The target is the UBC core domain of ubiquitin-conjugating enzyme E2 S from Dictyostelium discoideum.

Target sequence: DVIKRVVKELKELNSSTLEGITLLPCEEDITNIEAVVTGPAGTPYEGGYFKARLILSSDFPRSPPKANFITKIFHPNVSKKGEICVNTLKKDWTEDLGLKHILLTIKCLLIVPNAESSLNEDASRLLLENYDDYCKHAKLFTSIHAS

Starting nanobody, numbered sequentially rather than by an antibody scheme: EVQLLESGGGEVQPGGSLRLSCAASGFTISTYILSWYRQAPGKQREWVSTIFEDGYTDYAESVKGRFTISRDNAKNTLYLQMSSLRAEDTAVYYCAANNGSNLPGPGPGGLAADYWGQGTLVTVKP

All structures and binding effects described here are computed predictions, not experimental measurements.

The first variant, F52Y+L103K+P104N+G105L, seems to hurt predicted binding severely relative to the starting design, which remains the baseline. Originally, Phe52 in CDR2 rests against target His137, Leu140 and Phe141, while CDR3 residues 103 to 105 meet the same helix. The variant has no reliable docking position, so the damage cannot be traced to one substitution.

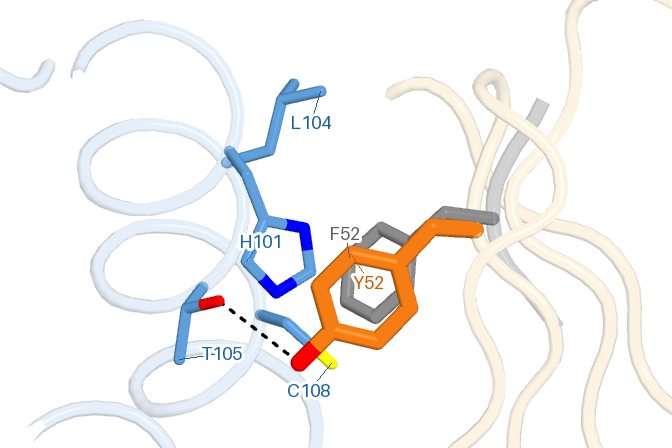
F52Y near target His101, Leu104 and Cys108, with the old binder overlaid on the new pose (old side chain gray, new orange, target blue). Throughout, dashed lines are the polar contacts of just the one model drawn; the text counts only contacts that most of the models share.

Probably, D54N+G105P+G107P+A113F leaves the binder holding the target far less tightly, as modelled. Baseline Gly105 and Gly107 form backbone hydrogen bonds to target Ser143 and Ser147. Proline restricts the backbone and lacks an amide hydrogen, so two together might distort CDR3, but no dependable pose emerges to test this.

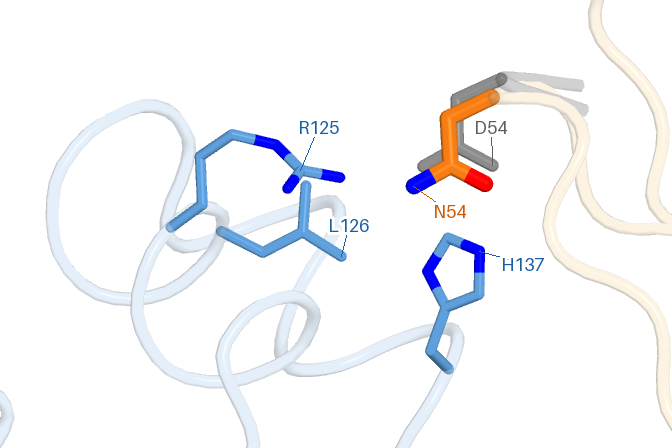
D54N with target Arg125, Leu126 and His137.

The thing to know about E53Y+G109Y is that it greatly weakens the predicted interaction. It removes the charge that pairs binder Glu53 with target Lys136 and puts a large ring where Gly109 only grazes the target. Either could matter, but the modelled complex is too uncertain to say.

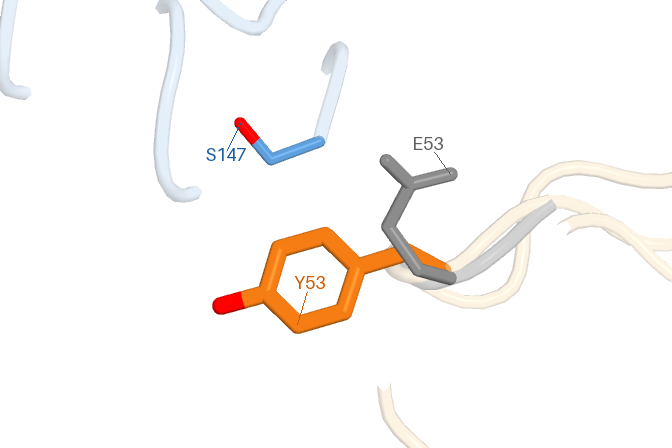
E53Y near target Ser147, with the old binder overlaid on the new pose.

With E53D+L103V+G105P, predicted binding gets much better, and this variant becomes the baseline. The shorter Asp53 keeps the salt bridge to target Lys136 without crowding the target's like-charged Asp133. Val103 lies against target Lys139 and Leu140, where leucine met Lys136 and Lys139, and binder Ile33 and Asn98 also gain contact with Leu140. Pro105 gives up the hydrogen bond to target Ser143. Reduced repulsion and closer packing are plausible causes, though neither is isolated.

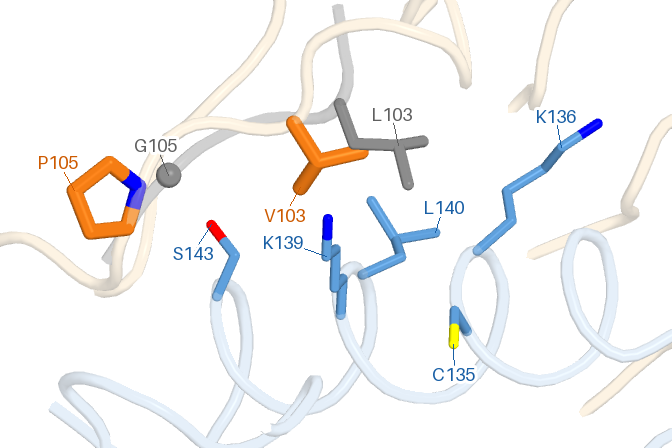
L103V+G105P with target Lys136, Lys139, Leu140 and Ser143.

Predicted affinity after P106A+G107V is improved, and both substitutions are carried forward. Ala106 keeps proline's contacts with target Gly47, Thr142 and Ser143 but releases Ala146 and Ser147, while Val107, like the glycine before it, only brushes Ser147. Binder Gly100 gains a backbone hydrogen bond to target Lys136 as Pro104 loses one to Ser143, so the benefit may come from the loop resettling.

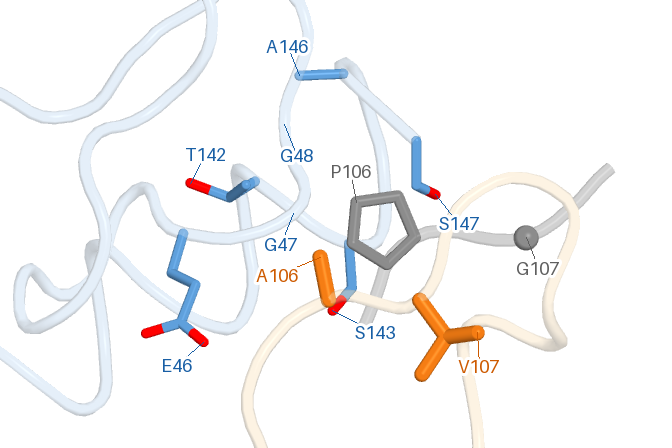
P106A+G107V with target Gly47, Thr142, Ser143 and Ser147.

Should N98V+N99D+A112P+A113F be made, recognition is expected to improve slightly, and this becomes the baseline. Phe113 reaches target Ile144, previously met by Ala112, while Pro112 settles against target Leu140 and Ser143. Binder Gly110 adds a backbone hydrogen bond to target Ser147. Val98 eases away from Leu140, and Asp99 makes no lasting contact. Fuller coverage of the helix's hydrophobic face may explain the small gain.

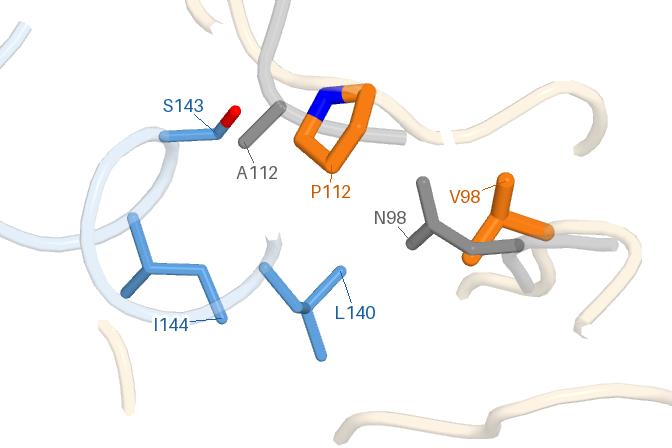
A112P+N98V with target Leu140, Ser143 and Ile144.

V103L+P112A seems not to matter for predicted binding, so the baseline stands. Leu103 keeps the backbone hydrogen bond to target Lys139 and adds packing against it and Lys136. Ala112 trades target Leu140 for Ile144. The hydrogen bonds from binder Gly100 and Gly110 disappear, so gains and losses may cancel.

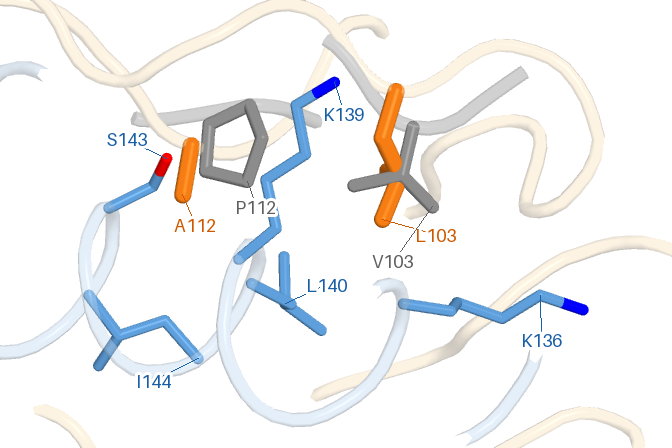
V103L+P112A with target Lys136, Lys139, Leu140 and Ile144.

D53E+V98S+V103L+G109P probably leaves the binder attached less tightly, by prediction, and is set aside. Glu53 retains the salt bridge, Leu103 loses the backbone hydrogen bond to target Lys139, and Ser98 drops a faint contact with target Leu140. Pro109 gains packing against target Gly47, Thr142 and Ser147. These mixed changes identify no single cause.

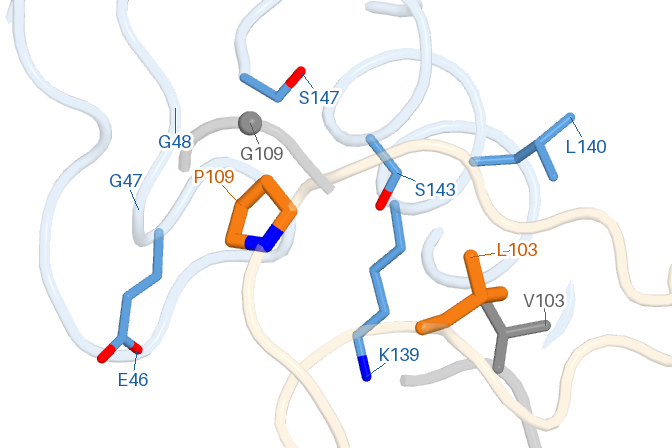
V103L+G109P with target Gly47, Lys139, Leu140 and Ser147.

The main point about D54K+G100F+A106N is that it sharply weakens the computed interaction. Yet Lys54 turns repulsion from target Asp133 into a salt bridge, Phe100 covers target Asp133, Lys136 and His137, and Asn106 adds hydrogen bonds. Losing the hydrogen bonds from binder Asp54 to His137 and Gly100 to Lys136 may contribute, but the contacts do not explain so large a drop.

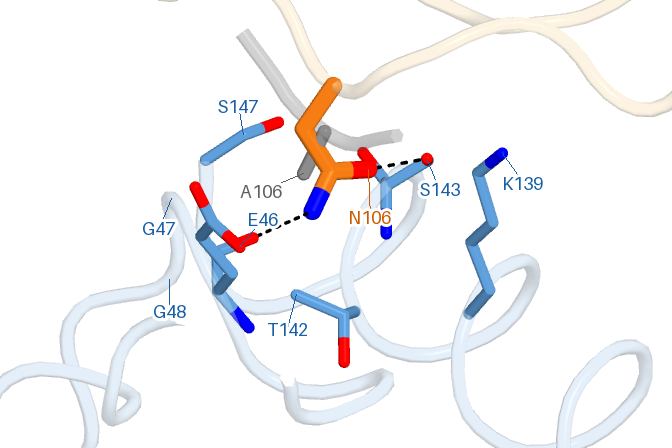
A106N with target Glu46, Thr142 and Ser143.

When it comes to F52K+Y56S+V98W+G110E, predicted binding gets much worse. Baseline Phe52 spans target Lys136, His137, Leu140 and Phe141, while Tyr56 lies against target Phe74, Asp122, His137 and Phe141 and hydrogen-bonds to Lys80. Removing both rings plausibly strips out the hydrophobic core of the interface, although without a trustworthy pose the CDR3 substitutions remain suspects too.

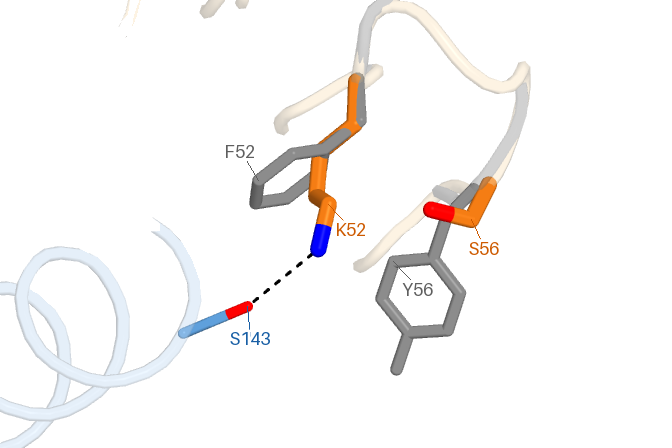
F52K+Y56S near target Ser143, with the old binder overlaid on the new pose.

Computed affinity after F52Q+D58W is greatly reduced. Polar glutamine replaces the Phe52 ring, and bulky, neutral tryptophan cannot reproduce the salt bridge from binder Asp58 to target Lys72. Both original residues also touch target Phe141. No convincing complex is found, and the two effects cannot be separated.

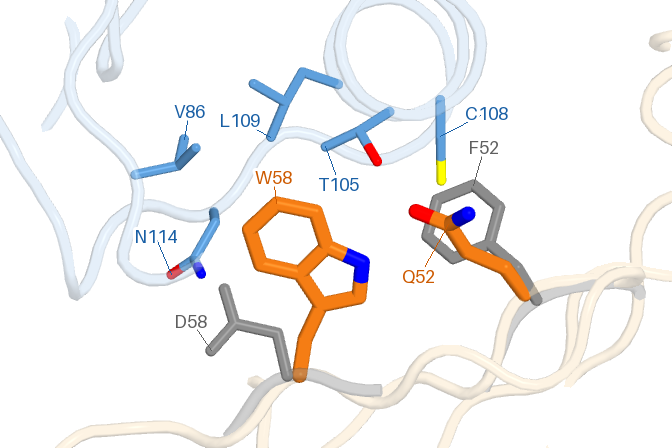
D58W+F52Q near target Val86, Cys108 and Leu109, with the old binder overlaid on the new pose.

Should D53E+D54N+P105G be made, recognition is predicted to continue essentially unaltered, and the baseline stays. Glu53 keeps its salt bridge but again approaches target Asp133, while Asn54 replaces repulsion from that residue with a hydrogen bond, perhaps compensating. Gly105 skims the target just as proline does.

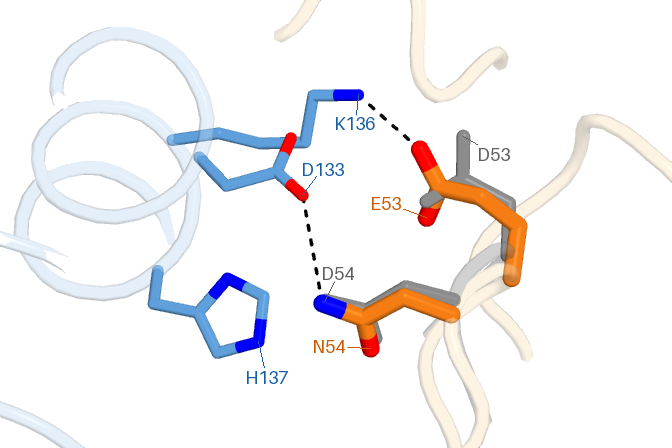
D54N+D53E with target Asp133, Lys136 and His137.

D58L+P105N+A106N+V107H seems to hurt modelled binding badly. Leu58 still touches target Phe141 but cannot pair with Lys72, and binder Trp47 loses contact with both. Asn105 and Asn106 hydrogen-bond to target Glu46 and Gly47, while His107 finds no stable partner. The missing salt bridge is a reasonable, unproven explanation.

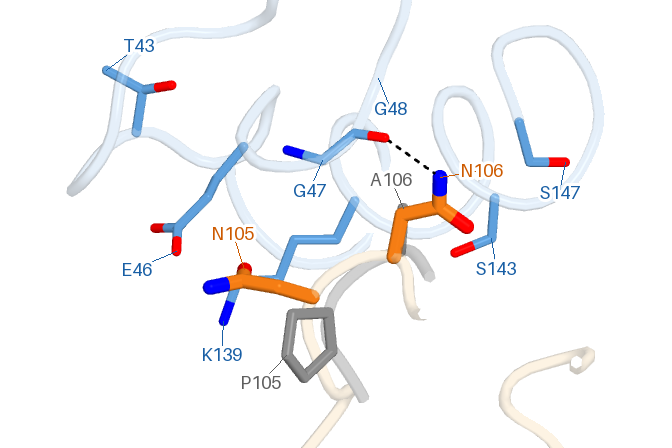
A106N+P105N with target Glu46, Gly47, Ser143 and Ser147.

Y56V+P104F is predicted to leave the binder holding on less tightly. Val56 keeps contact with target Asp122 and His137 but loses tyrosine's reach to Phe74 and Phe141 and its hydrogen bond to Lys80. Phe104 leans more fully on target Lys139 than proline does, apparently without making up the difference.

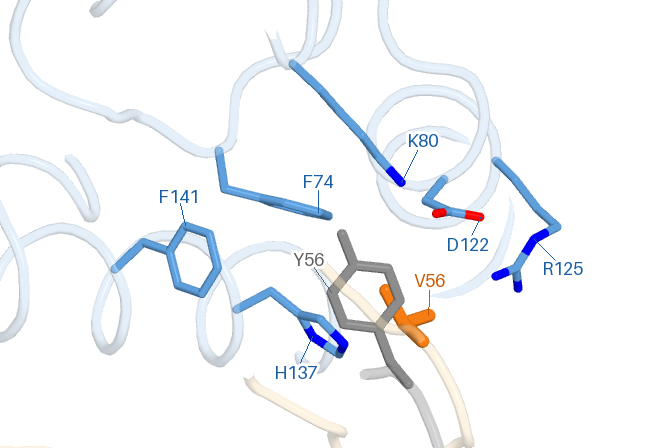
Y56V with target Phe74, Lys80, Asp122, His137 and Phe141.

The thing to know about D53E+P105G+A106P+V107G is that it leaves the predicted interaction about the same, so it is not adopted. Glu53 pairs with target Lys136, Gly105 regains its hydrogen bond to target Ser143, Pro106 extends to target Ser147, and Gly107 sits clear. All four restore starting residues, suggesting that the value of the earlier substitutions depends on their surroundings.

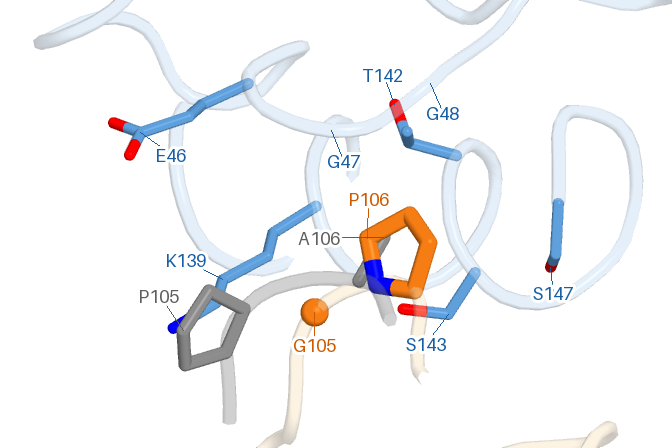
A106P+P105G with target Gly47, Thr142, Ser143 and Ser147.

Expected affinity after D54S+V103L+A106P+P112L is reduced. Ser54 escapes repulsion from target Asp133 but forfeits the hydrogen bond to His137, while the three CDR3 replacements keep broadly similar contacts. Binder Trp47 and Tyr56 both lose target Phe141, which suggests a shift in how the whole binder sits.

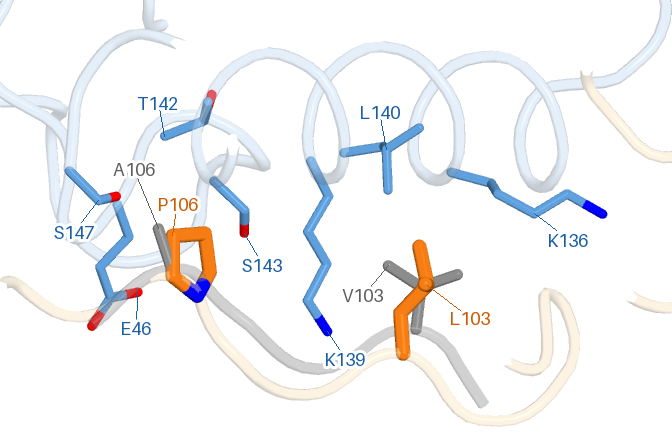
A106P+V103L with target Lys136, Lys139, Leu140, Thr142 and Ser143.

The best design overall carries E53D+N98V+N99D+L103V+G105P+P106A+G107V+A112P+A113F. It has a confidently modelled interface and is predicted to bind far better than the starting nanobody.

Final sequence: EVQLLESGGGEVQPGGSLRLSCAASGFTISTYILSWYRQAPGKQREWVSTIFDDGYTDYAESVKGRFTISRDNAKNTLYLQMSSLRAEDTAVYYCAAVDGSNVPPAVPGGLPFDYWGQGTLVTVKP

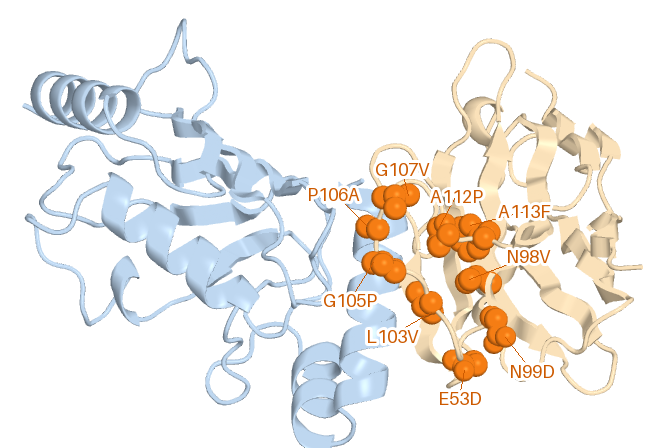
The final complex, with the target pale blue, the binder pale orange and side chains that differ from the start as orange spheres.

The predictions favor a binder that covers target His137, Leu140, Phe141 and Ile144 with aromatic side chains, here Trp47, Phe52, Tyr56 and Phe113, supported by nonpolar residues at 33, 103 and 112. Acidic residues flank this patch: binder Asp58 pairs with target Lys72, and either aspartate or glutamate at 53 pairs with target Lys136. In CDR3, they favor a shape that offers backbone hydrogen bonds to target Lys136, Lys139 and Ser147, and more than one sequence at 105 to 107 serves.

The changes to avoid are removing the rings at binder positions 52 or 56, neutralizing 58, and replacing Gly100, Gly109 or Gly110 with larger residues. Every variant containing one of these is predicted to bind worse, although each was tested only alongside other substitutions.